A nanobody against a bacterial HerA barrel domain protein

A methionine, with its long, flexible, nonpolar side chain, stands out in a mostly helical site near the end of the target chain. The target is a bacterial helicase HerA barrel domain-containing protein, and the binder is a 121-residue nanobody.

Target sequence: MVTVNAAEHVGEVIESSTSYFTAQASELNGAPGFGTFVKTTTDPVSFGLVYDIRTQSVDANRKPTAYGMTEEELRREQPQIFELLRTEFDAVIVGHQGDRGPLQILPLQPPGIHTFCYACDDREVKALTGNGDFVRSILAGTQLPTDELIIASVRTAWAVRGYDMAYLVTLGKELSRLIRDDYERLSSLIRRISQ

Starting nanobody: QWQLVESGGGLVQAGGSLRLSCTASGFDFDDVLFGWYRQTAGNEREWVAWINSDGKAYYADSVKGRFTISRDNAKNTVYLQMNSLKPEDTAVYYCAAFGVEKEGGGFGIYWGQGTPVTVSS

Predicted starting complex, target first:
Amino acid sequence: MVTVNAAEHVGEVIESSTSYFTAQASELNGAPGFGTFVKTTTDPVSFGLVYDIRTQSVDANRKPTAYGMTEEELRREQPQIFELLRTEFDAVIVGHQGDRGPLQILPLQPPGIHTFCYACDDREVKALTGNGDFVRSILAGTQLPTDELIIASVRTAWAVRGYDMAYLVTLGKELSRLIRDDYERLSSLIRRISQ
Amino acid sequence: QWQLVESGGGLVQAGGSLRLSCTASGFDFDDVLFGWYRQTAGNEREWVAWINSDGKAYYADSVKGRFTISRDNAKNTVYLQMNSLKPEDTAVYYCAAFGVEKEGGGFGIYWGQGTPVTVSS
């Protein structure tokens, strides 16, 4: 079981499936970033990769009005308007916690609704990205911003490794196997990852 | 067909400077990443620095602040400016290119012949 500090959770699951989940962020505009790895407190722990973040009215019929004020001014002058907003994020599931650490194998059951969601630490990110299977999960998804998510997640995985070029070479070889015969796409991905 | 040729290595006293150069041919220089690696006898090559097509550079912790990688796309040349050299910087330095092969679409790494650098105390 992964031990987590409840004061550090970034969200709570409000919609779930075996392939993705949606969470409400703990704070308005406080969702983990696009391409960030996250985990749930479900047993076994599910690991996700954030691919969409939205802040909007909880009531579709009451969209916010543009006031022409800074956020600080608005929070001071009309704080009640922020009570009508929520931040939600979607994550594609890329693995679960196995007996010997994170595995890049989908869980057999979806994350539990109302369970807490946490950002993964560097060790968990390294375990989830030790090979290209997380990229395979991204490529297999539908309605994902596929190339953008690959770029963000590989940059995250590479950053936690101190931008060690050995990792980029390894991932580049995995990408070339997965994106066969598309020189322009693969070249573009590698160039953008390295920016 | 694809070649990387290093130059600029040699003997230097501790605290000194050297500038390594690597001239590439047979590549579309703008489409590849370049890096410098070094190797001491009996050990694996370790990365030193690399630079992307836009000139953004990254460095190993052991050389950060002392070494600078740069590229001149008009001359198809990558440079490594090495300052404040230490005896532990003694190694054979290799230029490397990382890119996607147009034929076959594979990702590859290509090495130069290496240029020896010796830093004496």
């Amino acid at each position: 079981m992964v031990t987590v500090n409840a004061a550090e959770h970034v969200g709570e699951v409000i919609e779930s499936s075996t392939s993705y989940f949606t969470a409400q962020a703990s704070e308005l505009n406080g969702a983990p970033g696009f391409g960030t790895f996250v985990k749930t407190t479900t047993d076994p722990v599910s690991f996700g990769l954030v691919y969409d973040i939205r802040t909007q009215s909880v009531d579709a019929n009451r969209k916010p009005t543009a006031y022409g004020m800074t956020e600080e001014e608005l929070r001071r002058e009309q704080p009640q308007i922020f009570e009508l907003l929520r931040t939600e994020f979607d994550a594609v599931i890329v693995g679960h916690q196995g007996d010997r650490g994170p595995l890049q194998i989908l869980p057999l059951q979806p994350p539990g609704i109302h369970t807490f969601c946490y950002a993964c630490d560097d060790r968990e990110v390294k375990a989830l990205t030790g090979n290209g299977d997380f990229v395979r999960s991204i490529l297999a998804g539908t309605q994902l911003p596929t190339d953008e998510l690959i770029i963000a997640s590989v940059r995250t995985a590479w950053a936690v490794r101190g931008y060690d070029m050995a990792y980029l070479v390894t991932l580049g070889k995995e990408l070339s196997r997965l994106i066969r015969d598309d020189y322009e796409r693969l070249s573009s991905l590698i160039r953008r990852i390295s920016q | 067909q694809w070649q990387l040729v290093e130059s600029g290595g040699g003997l230097v006293q501790a605290g000194g400077s050297l500038r390594l150069s690597c001239t590439a041919s047979g590549f579309d220089f703008d489409d590849v990443l370049f890096g410098w690696y070094r190797q001491t006898a009996g050990n694996e090559r370790e990365w030193v620095a690399w630079i992307n097509s836009d000139g953004k550079a990254y460095y190993a912790d052991s050389v950060k602040g002392r070494f600078t990688i740069s590229r001149d796309n008009a001359k198809n040349t990558v440079y490594l400016q090495m300052n404040s050299l230490k005896p532990e910087d003694t190694a054979v330095y290799y230029c490397a290119a990382f890119g996607v092969e147009k034929e076959g679409g594979g990702f590859g790494i290509y090495w130069g012949q290496g240029t020896p650098v010796t830093v004496s105390s």

All structures and outcomes here come from computation, so they are plausible predictions that no measurement has confirmed. Numbering is sequential along each chain rather than by an antibody scheme, and every residue numbered above 121 is the target's.

That methionine, Met165, initially meets the binder's Tyr37 in the framework, Trp50 in the second binding loop (CDR2) and Phe98 in CDR3. Elsewhere in CDR3, Val100 lies against the target's Tyr183, Leu186 and Ser187, while Phe107 covers Val169, Gly172, Lys173 and Ile190. CDR2 also hydrogen-bonds to the target's Ser194 and Gln195. Each candidate is built from and compared with the working design, the best nanobody so far.

D54N, in CDR2, ranks about level with the starting design. Asp54 hydrogen-bonds to the target's Gln195, which the neutral asparagine only grazes, while the binder's Trp47 gains a hydrogen bond to Asp164. The lost bond may be minor or compensated, and the change is not kept.

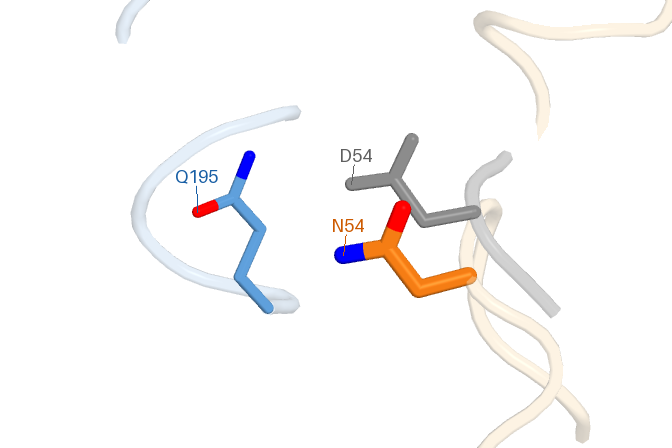
D54N beside the target's Gln195, with the old side chain gray, the new one orange and the target blue. In every panel, a dashed line is a polar contact in that particular model; the discussion ignores those that don't recur across predictions.

N52L in CDR2 with K102T in CDR3 scores far below the working design. Asn52 normally rests on the target's Ser194 and hydrogen-bonds to its backbone, and Lys102 lies against Tyr183. A leucine side chain cannot make that bond, and threonine has less reach than lysine. Either could matter, but the nanobody can no longer be placed reliably, so its new contacts are unknown. Both are dropped.

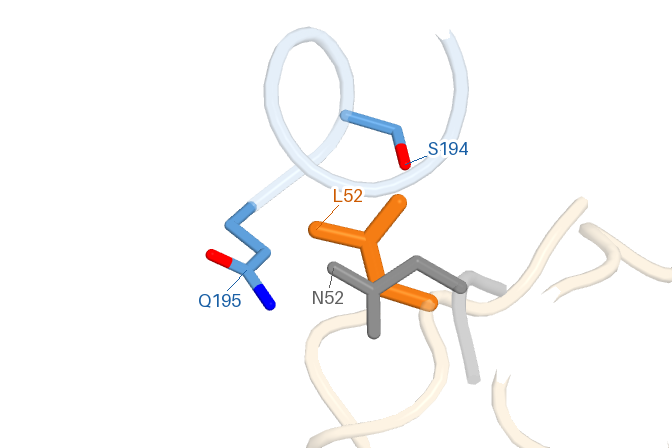
N52L near the target's Ser194 and Gln195.

D31V, in CDR1, is expected to leave affinity about the same. Asp31 has no consistent partner here, whereas valine touches the target's Ser187, and the binder's Trp47 and Tyr58 add contacts too. These gains bring no clear benefit, so Asp31 stays.

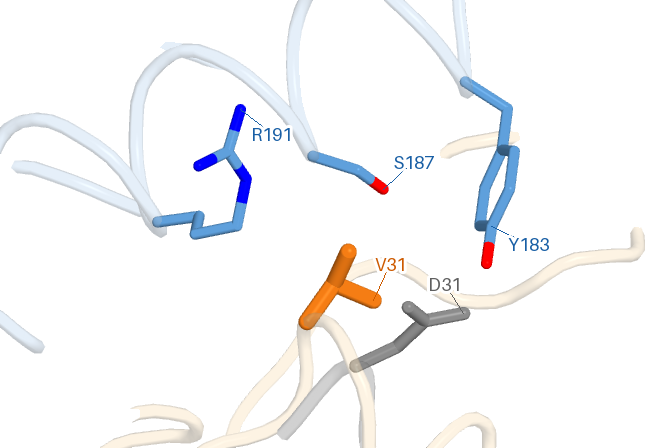
D31V with the target's Tyr183, Ser187 and Arg191.

N52L with G105M ranks far lower and is discarded. Again there is no trustworthy placement. Gly105, in CDR3, only skims the target's Ser176 and Leu186, and methionine adds considerable bulk there. Because both N52L candidates fare badly, losing the bond to Ser194 is a plausible shared cause, though neither isolates it.

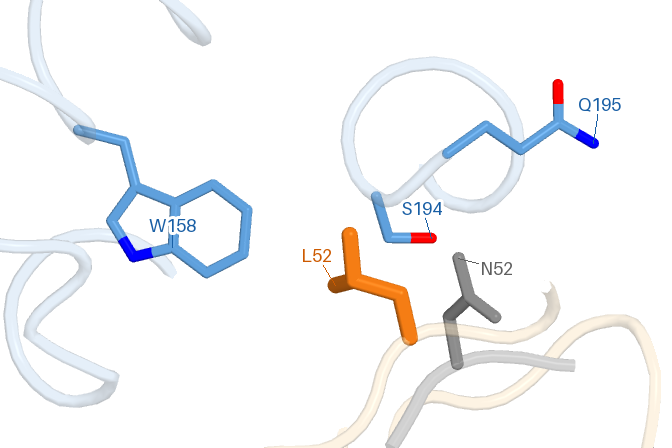
N52L among the target's Trp158, Ser194 and Gln195.

L33P, in CDR1, is predicted to destabilize the complex greatly and is rejected. Leu33 sits against the target's Ser194, while the proline version gives no dependable binding geometry. Proline restricts the backbone and lacks an amide hydrogen, so it may distort this part of the nanobody.

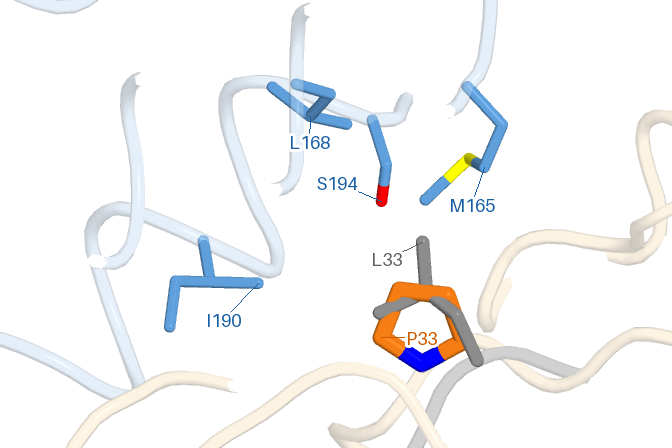
L33P facing the target's Met165, Leu168, Ile190 and Ser194.

K56R with K102R scores about the same as the working design. In CDR2, Arg56 preserves the lysine's packing and backbone hydrogen bond with the target's Gln195, but also its positive charge near Arg155. Arg102 leans on Tyr183 as the lysine does. The chemistry hardly differs, and both lysines remain.

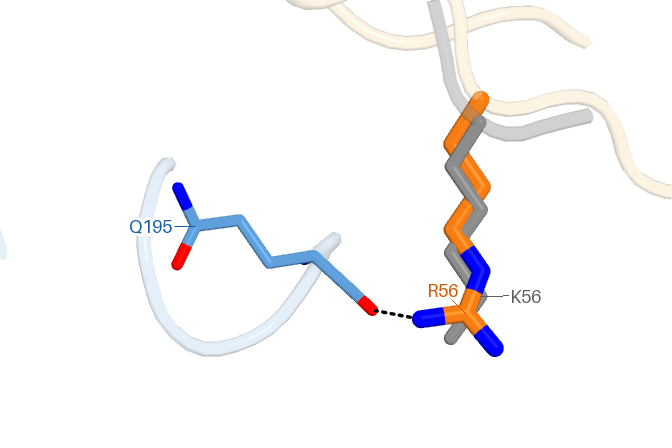
K56R next to the target's Gln195.

L33D with K102R is expected to reduce affinity sharply, and neither is kept. Asp33 nearly loses contact with the target's Ser194, while Arg102 stays on Tyr183. New contacts from the binder's Tyr58 to Trp158 and Ser194 do not rescue the pair. One likely cost is placing a carboxylate, which prefers water, in largely nonpolar surroundings.

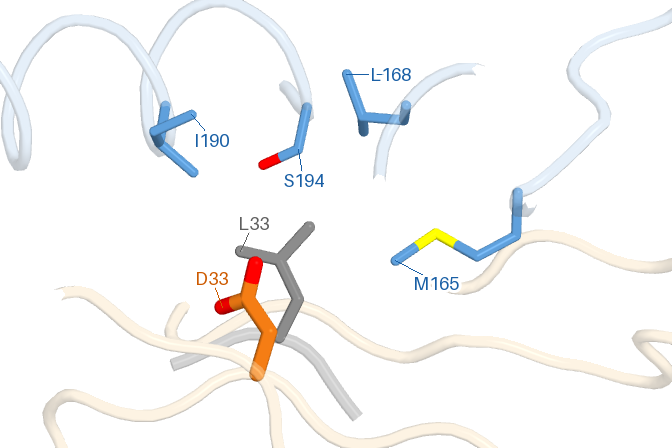
L33D facing the target's Met165, Leu168, Ile190 and Ser194.

V100I with F107Q leaves the ranking essentially unchanged. Ile100 keeps the target's Tyr183 but exchanges Leu186 and Ser187 for Ile190. Gln107 keeps Lys173, gives up the ring's other contacts and hydrogen-bonds to Ser176, while the binder's Tyr58 again reaches Trp158 and Ser194. These gains may offset the lost nonpolar packing. The pair is set aside.

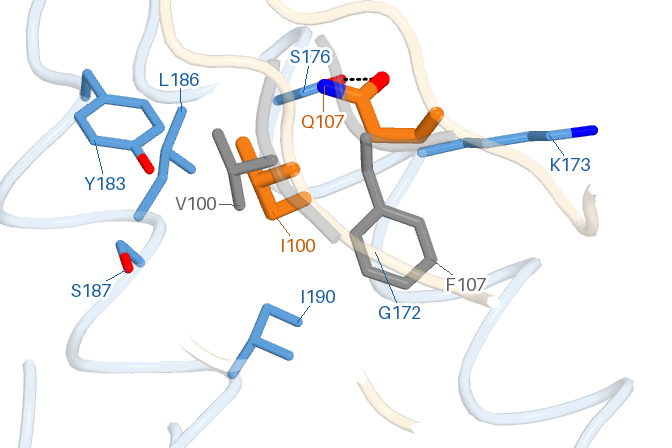
V100I and F107Q with the target's Lys173, Ser176, Tyr183 and Ile190.

L33I is predicted to stabilize the complex and enters the working design. Where leucine meets only the target's Ser194, isoleucine also reaches Met165. The two are equally large, but isoleucine branches closer to the backbone, which probably positions its nonpolar surface better against the methionine. Read with the proline and aspartate results, this suggests a place for a hydrophobic side chain on an undistorted backbone.

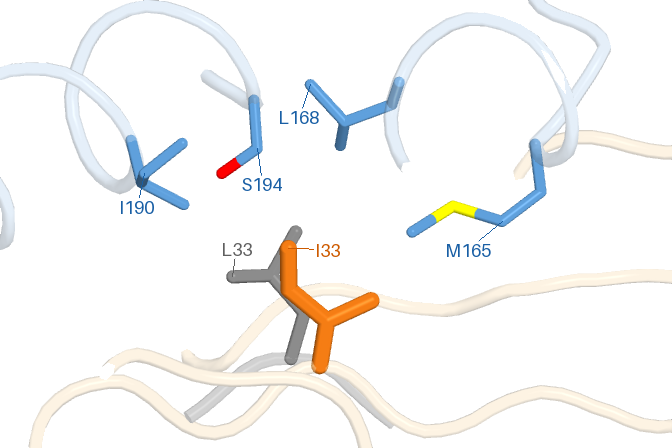
L33I facing the target's Met165, Leu168, Ile190 and Ser194.

K102R with G106E ranks alongside the new working design and is not adopted. Arg102 retains the target's Tyr183. Gly106 brushes Ser176, and glutamate makes only glancing contact with Ser176 and Leu186. A salt bridge that the binder's Asp31 now forms with Arg191 disappears, without evident net cost.

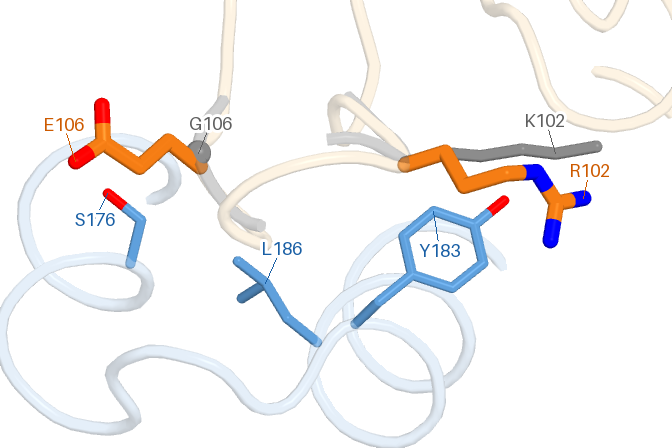
K102R and G106E near the target's Ser176, Tyr183 and Leu186.

F98H with G106E is expected to enhance affinity, and both join L33I in the working design. Phe98 contacts the target's Met165 and Val169, whereas the smaller, more polar histidine keeps just Met165. Glu106 now settles against Ser176, the backbone of the binder's Phe107 hydrogen-bonds to that serine, and Tyr37 regains a contact with Met165 that had lapsed. CDR3 may be seating itself better, but neither change is tested alone, so the credit belongs to the pair.

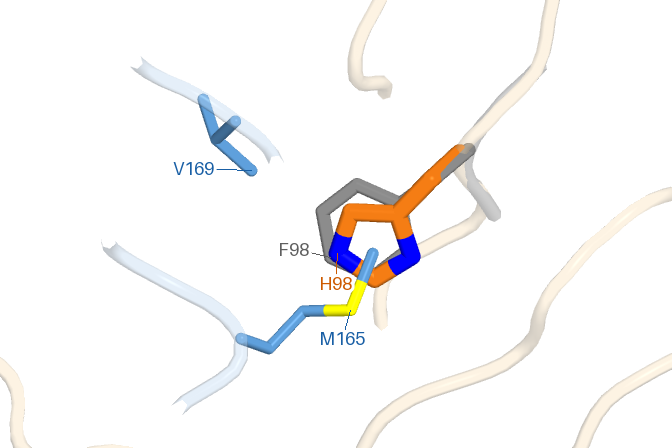
F98H beside the target's Met165 and Val169.

K102R with I109S makes no appreciable difference to predicted stability and is left out. Arg102 holds the same contact with the target's Tyr183. In CDR3, Ile109 rests on Val169, which the small serine scarcely reaches. The binder's His98 picks up Val169 and Ile33 renews contact with Ser194, perhaps compensating.

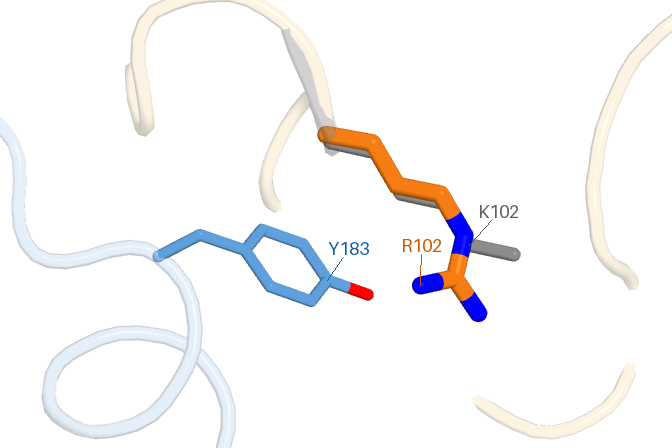
K102R against the target's Tyr183.

D54E with K102R scores on a par with the working design, which stands. Asp54 by now only grazes the target's Gln195, and the longer glutamate restores the hydrogen bond, while Arg102 remains on Tyr183. As with D54N, the bond seems to matter little, possibly because water competes for it.

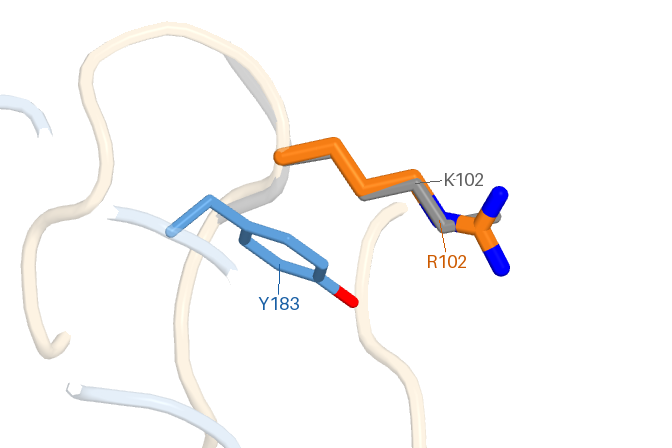
K102R and the target's Tyr183.

G105V ranks about the same and is not retained. Glycine makes faint contact with the target's Ser176, Tyr183 and Leu186, whereas valine presses against Asp181, Asp182, Tyr183 and Leu186. The binder's Phe107 also reaches Leu168. The contacts do not explain why the added packing earns nothing.

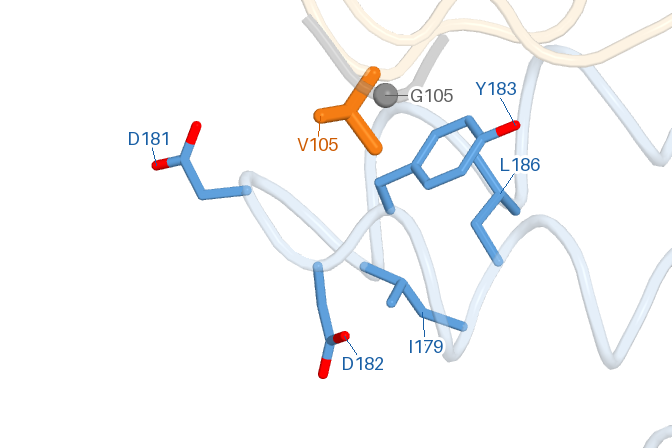
G105V among the target's Asp181, Asp182, Tyr183 and Leu186.

H98W is predicted to destabilize the complex severely, so histidine stays. Tryptophan still touches the target's Met165, but the binder's Trp47 loses that residue, and Lys56 loses both its packing and its hydrogen bond with Gln195. The large double ring may push the partners out of register. A size limit would fit histidine, phenylalanine and tryptophan at this position.

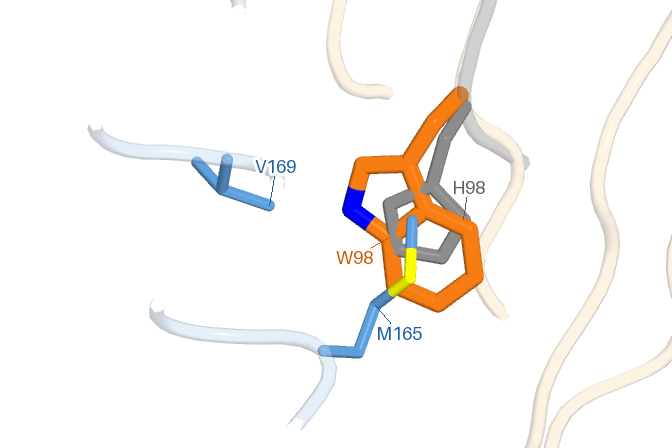
H98W beside the target's Met165 and Val169.

K56R alone has little effect on expected affinity and is passed over. Arginine still lies against the target's Gln195, although this time without the backbone hydrogen bond. Like lysine, it puts a positive charge near Arg155, so any repulsion presumably persists.

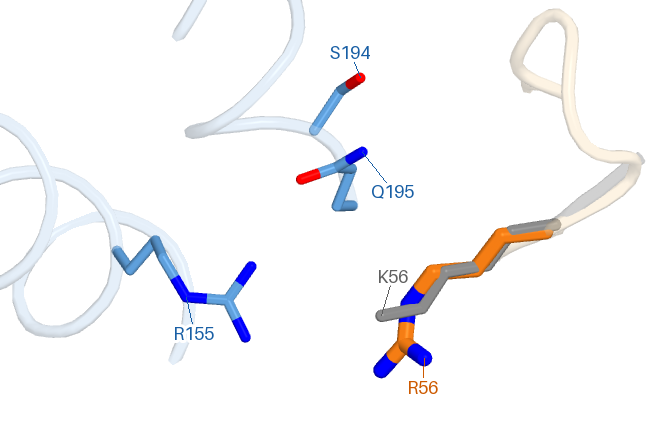
K56R with the target's Arg155, Ser194 and Gln195.

K102R with G105V scores level with the working design, and neither is carried forward. Valine again replaces glycine's light touches with fuller contact, here on the target's Asp181, Tyr183 and Leu186. Arg102 keeps Tyr183, and the binder's Phe107 adds Leu168. The result echoes G105V alone.

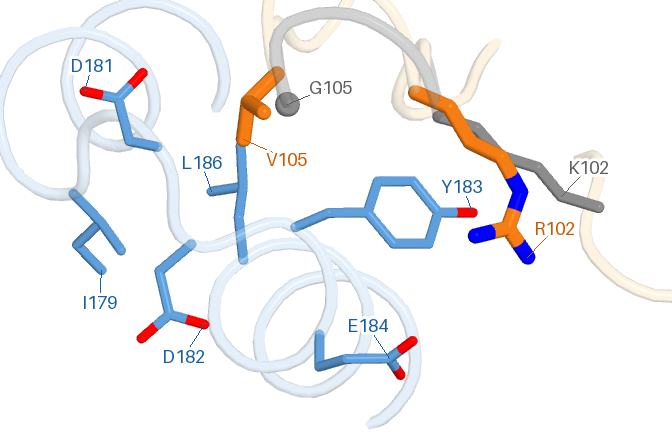
G105V and K102R near the target's Asp181, Tyr183 and Leu186.

K102R by itself ranks about the same, so Lys102 stays. Both long, positive side chains lie against the target's Tyr183 and appear interchangeable. This supports reading L33D as the harmful member of that earlier pair.

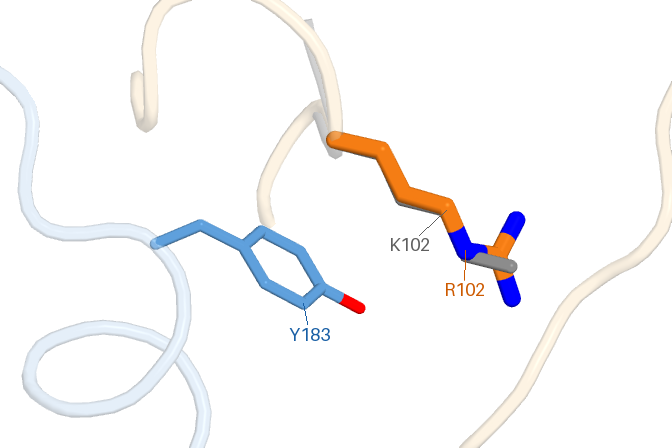
K102R alongside the target's Tyr183.

The best design overall carries L33I, F98H and G106E. It ranks far higher than the starting nanobody, and its interface is predicted with confidence.

Final nanobody: QWQLVESGGGLVQAGGSLRLSCTASGFDFDDVIFGWYRQTAGNEREWVAWINSDGKAYYADSVKGRFTISRDNAKNTVYLQMNSLKPEDTAVYYCAAHGVEKEGGEFGIYWGQGTPVTVSS

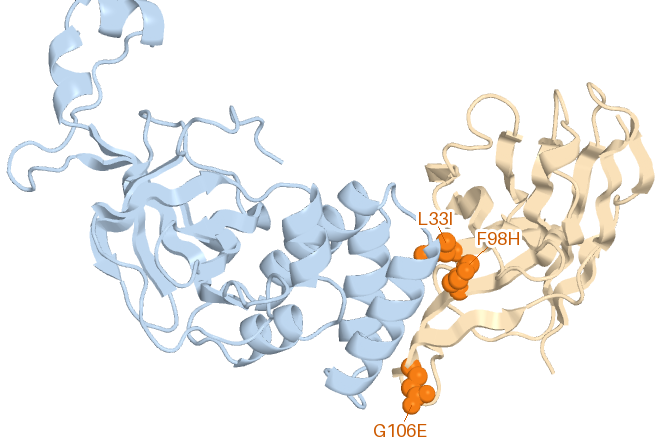
The whole final complex, with the target pale blue, the binder pale orange and the side chains of L33I, F98H and G106E as orange spheres.

The predictions favor a binder that surrounds the target's Met165 closely without crowding it. That means aromatic side chains at Tyr37, Trp47 and Trp50, a branched hydrophobic one at Ile33, and a compact ring at His98, paired with Glu106 against the target's Ser176. The binder's nonpolar Val100, Phe107 and Ile109 cover the helical surface around Val169, Leu186 and Ile190, although polar replacements at 107 and 109 are tolerated in the pairs tried. Asn52 appears worth preserving for its hydrogen bond to the target's Ser194 backbone, and either lysine or arginine at 102 suits Tyr183.

The predictions disfavor proline and probably aspartate at binder position 33, tryptophan at 98, and probably leucine at 52. Extra contacts from positions 31, 54 and 105 bring no clear gain, so the fit around the target's methionine seems to matter more than simply touching more of its surface.